Designing a minibinder against a DUF6950 domain-containing protein from Haematobacter

Target sequence: MRIVMEVMGRKWEWGVSDCTASACDVFLRLHGIDLMGRYRGAYSTARQALRIQGPDYAAFCHAQAVKHGLAAKDEAEPGDIGLVEGRYGLSLAIAVSPQVWTGKTEGGFATANAAVMTWGVPCRN

Starting binder sequence: SEEEMEKYLEFIRELLEQALGISEDVEEEFINEQEVEFTDKEKKAVRKDIDKLLKEVEKDPDVDVFKLITKLVKKWKKVLEEKAANLNQ

Computed backbone of the complex, before any changes:
């Protein structure tokens, strides 16, 4: 929980602490898997981010998750990563509980009750 | 430090209030489907439960905060589900 606060409490910055980067940084600190990789610092505007991700953000996120060995899940566990619906489209978020997802916003953080897609580490033992 | 603990407790408070739809000063950037709202009396009860959770976190820094959040949210989401069911009758 402290990791979530520390990451989500940062000042908004495209490519560093935006919605995607912040969710990926929490996941990295929790699981040791760097989902951002070479994309960290590779963009500084929303338009540049859209150019990288392409027209289907969900497909892009799923491809990255599978590439890094994550499994799609039906039920979330704390620390899982997923996509939630935002005002301007899908956003990456971290599960705090099965019914509480949090993601970075320009003004701080926001919460969602459910994710439309969920990924996690397939073997936790 | 005391300042870090206060920031941590306030982060948890705001996260829970957003999750249960009782935050007064939040911009809704994520879309959440919630058919019913808590009454003012229920909001006070929810905030009292949140205060209890925050006291446990402050008292014992090693407590499983995710487990506490899960239990509290599950309790009050069940209340909302029951209210929604009554509206459909």
């Amino acid at each position: 929980m402290r990791i979530v606060m520390e990451v989500m409490g940062r000042k908004w910055e495209w490519g560093v602490s935006d919605c995607t980067a912040s969710a990926c940084d929490v996941f990295l600190r929790l699981h040791g898997i760097d989902l951002m990789g070479r994309y960290r610092g590779a963009y500084s505007t929303a338009r540049q981010a859209l150019r990288i991700q392409g027209p289907d953000y969900a497909a892009f996120c799923h491809a990255q998750a599978v590439k890094h060995g994550l499994a799609a899940k039906d039920e979330a566990e704390p620390g899982d990563i997923g996509l939630v619906e935002g005002r301007y489209g899908l956003s990456l978020a971290i599960a705090v509980s099965p019914q509480v997802w949090t993601g970075k916003t320009e003004g701080g953080f926001a919460t969602a009750n459910a994710a439309v897609m969920t990924w996690g580490v397939p073997c936790r033992n | 430090s005391e300042e870090e603990m206060e920031k941590y407790l306030e982060f948890i408070r705001e996260l829970l209030e957003q999750a249960l739809g009782i935050s007064e000063d939040v911009e809704e950037e994520f879309i959440n489907e919630q058919e019913v709202e808590f009454t003012d009396k229920e909001k006070k009860a929810v905030r009292k439960d949140i205060d209890k959770l925050l006291k446990e976190v402050e008292k014992d820094p090693d407590v499983d905060v995710f487990k506490l959040i899960t239990k509290l949210v599950k309790k009050w989401k069940k209340v909302l589900e029951e209210k929604a069911a009554n509206l459909n009758q």

All structures and binding effects described here were predicted by computation, and none was measured.

1. Tyr8 to His, in the first helix of the starting binder, left predicted binding unchanged. Tyr8 had rested against target Met1, Arg2 and Met5. The smaller histidine ring kept Met1 and Arg2 but lost Met5, suggesting that this contact was dispensable. The starting design remained the parent, meaning the best design so far.

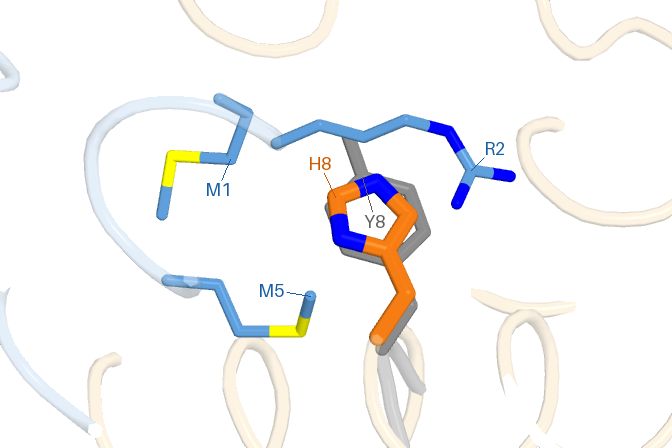
Tyr8 to His beside target Met1, Arg2 and Met5, with the old side chain gray, the new one orange and target residues blue. These views use one predicted model apiece and draw its polar contacts as dashes; the text counts only contacts that most of the models share.

2. Met5 to Glu and Tyr8 to Trp, both in the binder's first helix, were together predicted to be neutral. Binder Met5 had only grazed target Arg2, whereas glutamate formed a salt bridge with it. Trp8 touched the same residues as tyrosine, and binder Phe11 lost target Met8. An exposed salt bridge competes with water and may add little. Neither mutation was kept.

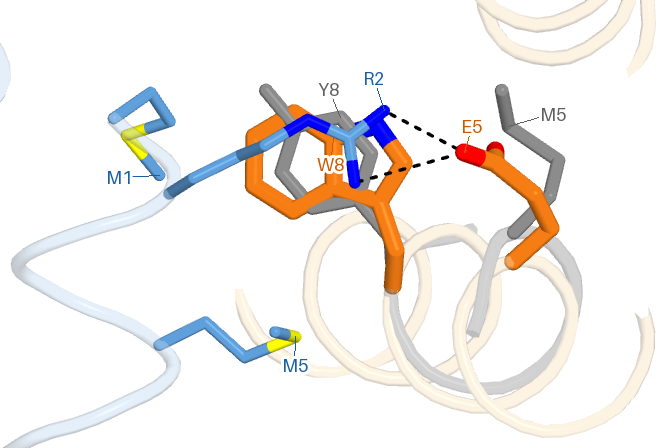
Met5 to Glu and Tyr8 to Trp, with target Met1, Arg2 and Met5.

3. The Phe11 to Met variant was predicted to bind about as well as the parent. From the first helix, Phe11 had filled a hydrophobic patch of target Met1, Val4, Met5, Met8 and Phe109. Methionine gave up Met1 and Val4 but reached Gly9, while binder Leu15 gained target Met5 and Thr111. A flexible nonpolar chain apparently could replace the ring. The parent stood.

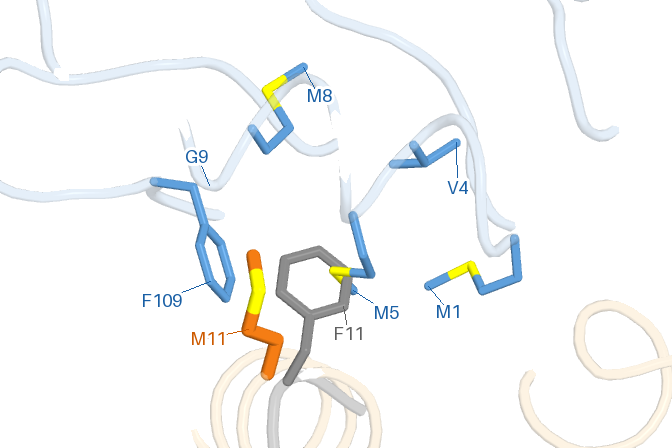
Phe11 to Met among target Met1, Val4, Met5, Met8, Gly9 and Phe109.

4. Phe11 to Val, combined with the loop mutations Glu28 to Asp and Phe30 to Leu, greatly reduced predicted binding. The variant could not be placed reliably on the target and was dropped. Glu28 had only brushed target Arg87, but Phe30 had nestled among target Val84, Ser91, Gly103, Ala110, Thr111 and Ala112. Shrinking both aromatic residues probably left hydrophobic space unfilled, although their effects could not be separated.

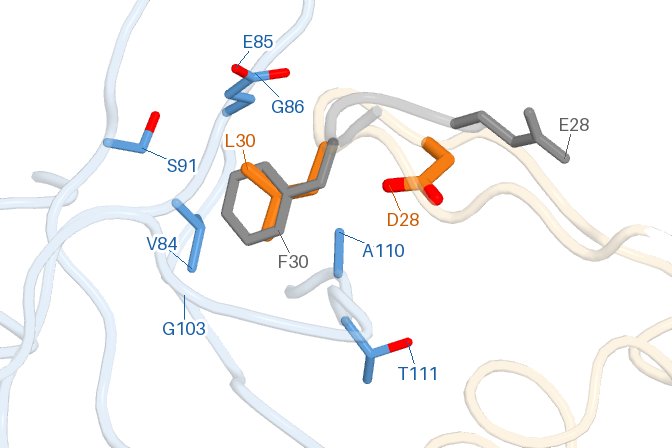
Phe30 to Leu and Glu28 to Asp, with target Val84, Glu85, Gly86, Ser91 and nearby residues.

5. With Ile69 to Val, in the third helix, predicted binding was essentially unchanged. Isoleucine had touched target Met1 and Val96. Valine, one carbon smaller, retained only Val96, and binder Phe11 lost target Met1 and Met8. These contacts seemed to matter little, and the parent was retained.

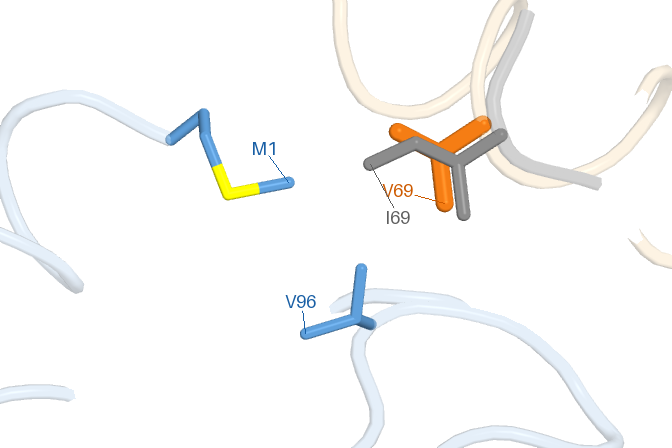
Ile69 to Val next to target Met1 and Val96.

6. Lys7 to Tyr, Phe30 to Asn and Phe66 to Asp together were predicted to be strongly deleterious. No dependable bound structure emerged, and the variant was discarded. Lys7 had scarcely met target Met5, but Phe66, in the third helix, had covered target Met1, Pro78 and Val96. Polar groups at positions 30 and 66 would be costly to bury against largely nonpolar surfaces, a likely explanation that singles out neither mutation.

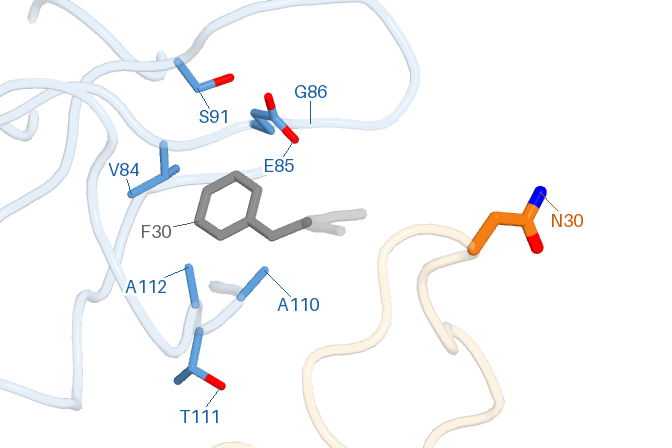
Phe30 to Asn, overlaid on the parent's pose, near target Val84, Ser91, Ala110 and Ala112.

7. Thr70 to Asp, in the third helix, improved predicted binding. Both threonine and aspartate lay against target Ser97, and no new hydrogen bond or salt bridge appeared, so the contacts did not explain the gain. This variant became the parent.

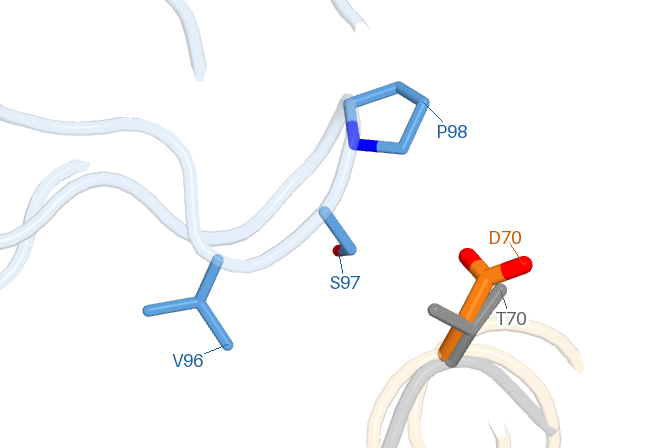
Thr70 to Asp beside target Val96, Ser97 and Pro98.

8. The Ile69 to Leu variant was predicted to bind worse and was set aside. Leucine kept target Val96 but exchanged Met1 for Val100. Target Met1 also passed from binder Phe11 to Leu15, and binder Lys77 lost target Gln99. Valine had lost Met1 without penalty, so leucine's different branching more plausibly disturbed the fit.

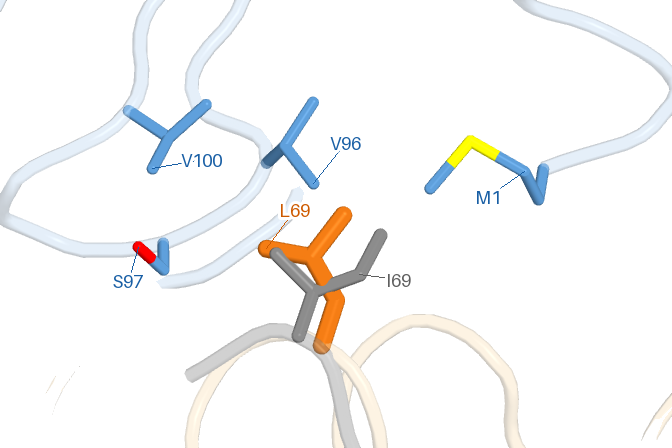
Ile69 to Leu with target Met1, Val96, Ser97 and Val100.

9. Leu15 to Gln in the first helix, with Phe30 to Tyr and Glu33 to Lys in the loop, was predicted to be beneficial. Leu15 had touched target Val100, Thr102 and Phe109; glutamine touched Met1 and Phe109 and hydrogen-bonded to Thr102, whose hydroxyl suits a polar partner. Tyr30 stayed in the aromatic site, though without target Ser91 and Gly103. Position 33, previously without a steady contact, bonded through its backbone to target Asn113. Binder Gln18 lost a hydrogen bond to target Thr111. Credit could not be divided, and all three mutations were carried forward.

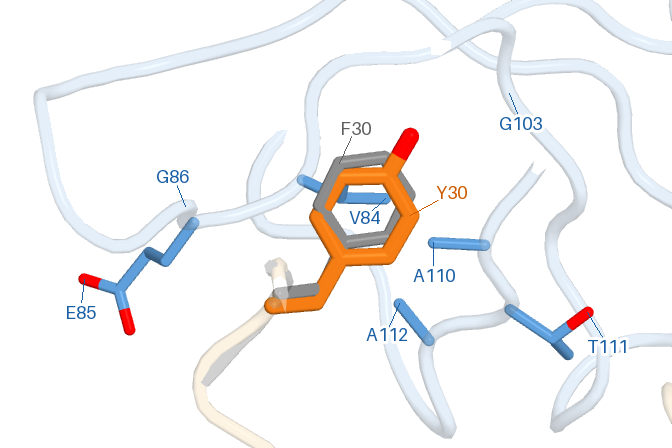
Phe30 to Tyr among target Val84, Gly103, Ala110, Thr111 and Ala112.

10. Val73 to Met, in the third helix, made no clear difference to predicted binding. The longer side chain kept target Val100 and added Gln99, and binder Lys33 formed a salt bridge with target Glu85. However, binder Gln15 and Val65 lost target Met1, and Asp70 lost target Ser97. Gains and losses may have cancelled, and valine was kept.

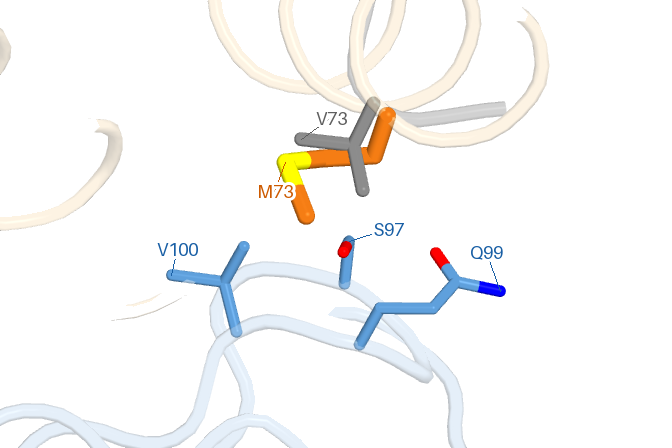
Val73 to Met near target Ser97, Gln99 and Val100.

11. Predicted binding was reduced by Gln15 to Arg. Arginine still touched target Met1 and Phe109, but hydrogen-bonded to Thr111 instead of Thr102. Some neighbors gained contacts, while binder Glu14 lost target Phe109 and Glu29 lost target Ala110. A site that had accommodated leucine and glutamine probably disfavored a long, charged side chain. Glutamine stayed.

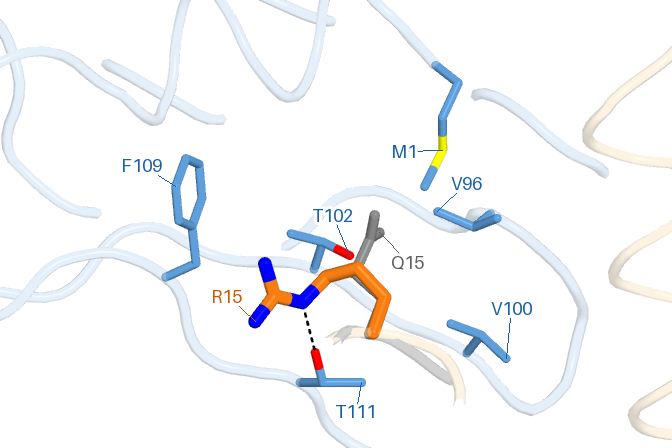
Gln15 to Arg with target Met1, Thr102, Phe109 and Thr111.

12. The variant with Val26 to Pro and Glu27 to Asn, both in the loop, was predicted to bind better. Neither original residue had steadily touched the target. Asn27 hydrogen-bonded to target Thr105 and the backbone of Phe109, and lay against Phe109 and Ala110. Binder Tyr30 reached target Ser91 and Gly103, and Ile31 reached target Arg87. The short amide probably suited these polar groups, while proline, though not in steady contact, may have stiffened the loop. The pair, never tested separately, entered the new parent.

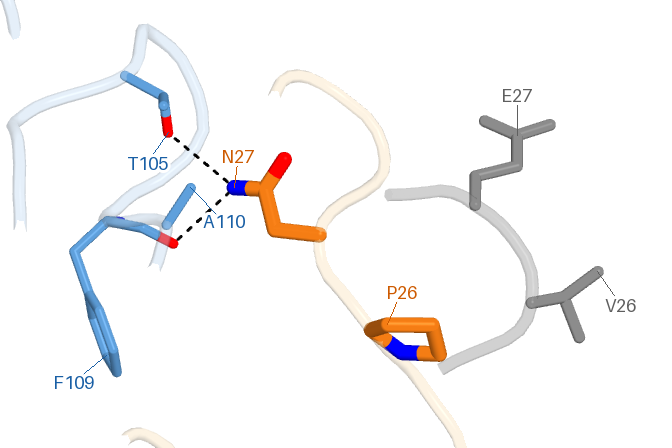
Glu27 to Asn and Val26 to Pro, with the old binder overlaid on the new pose, beside target Thr105, Phe109 and Ala110.

13. Glu29 to Ile, Lys33 to Leu and Ile69 to Arg together sharply reduced predicted binding. The variant had no trustworthy bound arrangement and was rejected. In the parent, Glu29 had touched target Thr105 and made a backbone hydrogen bond with Arg87, while Lys33 had paired with target Glu85. Leucine could not keep that salt bridge, and Arg69 would bring a charge against nonpolar target Val96. Any of the mutations could have contributed.

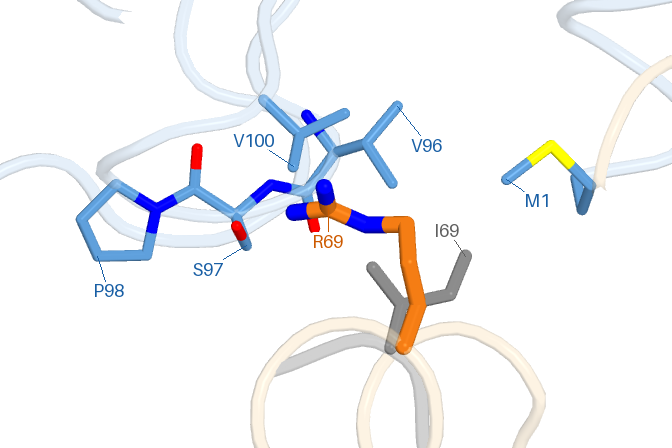
Ile69 to Arg, overlaid on the parent's pose, near target Met1, Val96 and Val100.

14. Ala19 to Phe, in the first helix, was predicted to be highly deleterious. Alanine had sat against target Val100. Phenylalanine added target Gln99 and Asn113, and its backbone bonded to Thr111, but binder Ile31, Ile69 and Asp70 lost target Arg87, Val96 and Ser97, respectively. The ring probably wedged the surfaces apart despite its own extra contacts. Alanine was retained.

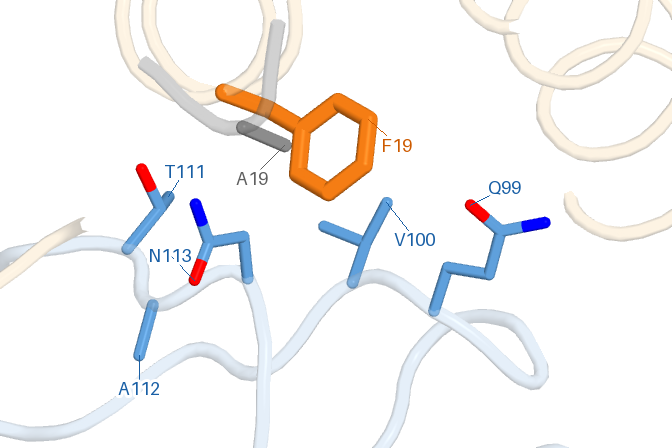
Ala19 to Phe with target Gln99, Val100, Thr111, Ala112 and Asn113.

15. With Phe11 to Ile and Tyr30 to Ala, the variant was predicted to bind far worse. Its position on the target was uncertain, and it was not kept. Alanine could neither fill the tyrosine's site nor replace its hydrogen bond to the backbone of target Gly103. Ile11 might also have fitted poorly by target Met5 and Phe109. Every loss of the ring at position 30 had accompanied a steep predicted decline, though never as a lone mutation.

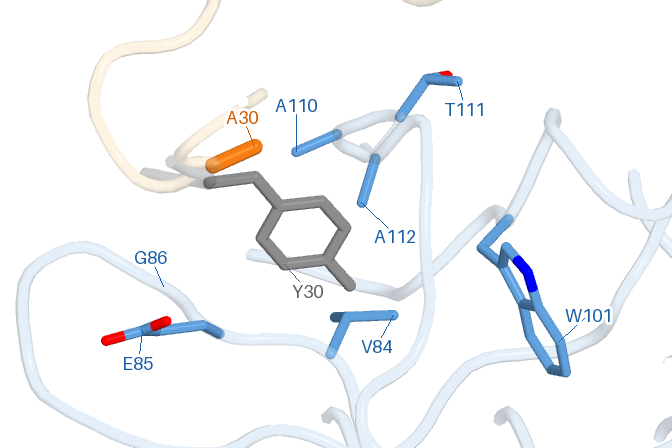
Tyr30 to Ala near target Val84, Trp101, Ala110, Thr111 and Ala112.

16. Asn32 to Tyr in the loop and Lys77 to Gln in the third helix greatly reduced predicted binding. Asn32 had hydrogen-bonded to the backbone of target Thr111 and Asn113, whereas tyrosine merely touched Ala112. Binder Tyr30 lost target Ser91 and Gly103, and Lys33 lost its bond to target Asn113, although Glu28 gained a salt bridge with target Arg87. Gln77 kept lysine's contact with target Gln99, making position 32 the likelier, though unproven, cause. The parent stood.

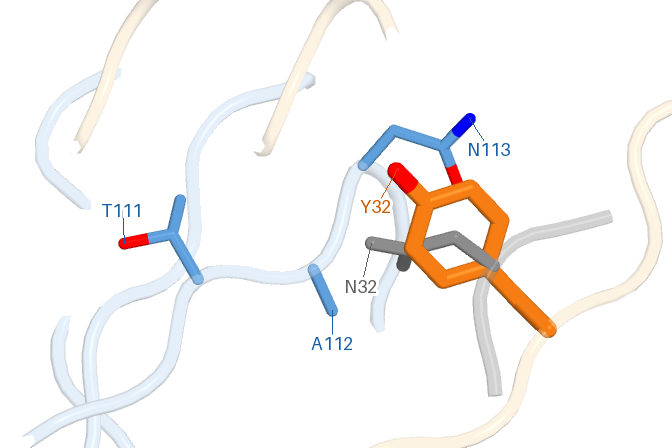
Asn32 to Tyr beside target Thr111, Ala112 and Asn113.

The best design overall was variant 12, which carried Leu15 to Gln, Val26 to Pro, Glu27 to Asn, Phe30 to Tyr, Glu33 to Lys and Thr70 to Asp. It was predicted to bind far better than the starting design, with a confidently modelled interface.

Final binder sequence: SEEEMEKYLEFIREQLEQALGISEDPNEEYINKQEVEFTDKEKKAVRKDIDKLLKEVEKDPDVDVFKLIDKLVKKWKKVLEEKAANLNQ

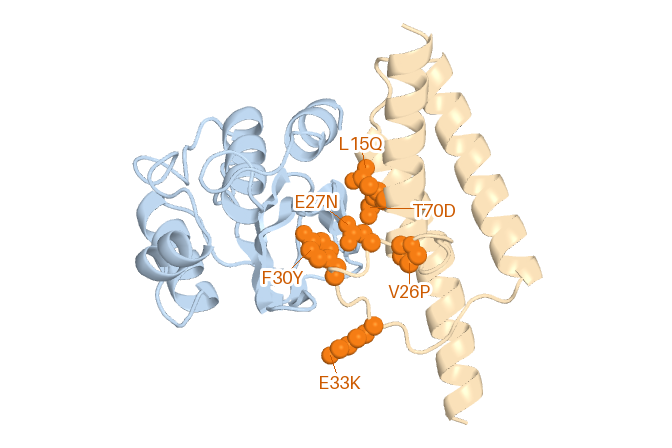
The final complex, with the target pale blue, the binder pale orange and the side chains that differ from the start as orange spheres.

For this target, the predictions favored a binder loop with an aromatic residue at position 30, set among target Val84 and Ala110 to Ala112. Around it, they favored asparagines at 27 and 32 bonding to the target backbone, Pro26, and Lys33 near target Glu85, while binder residues 29 and 31 paired backbone to backbone with target Arg87 and Glu85. These side-chain preferences all rested on combined mutations.

On the binder's helices, the predictions favored phenylalanine or methionine at 11 and nonpolar residues at 66 and 69, covering the surface around target Met1, Val96 and Phe109. They also favored Gln15 by target Thr102, a small residue at 19 facing target Val100, and Asp70 by target Ser97. Positions 8 and 73 tolerated the substitutions tried. The predictions argued against bulk at 19, arginine at 15 and leucine at 69 and, less directly, against removing the ring at 30, replacing Asn32 or placing charge at 66 or 69.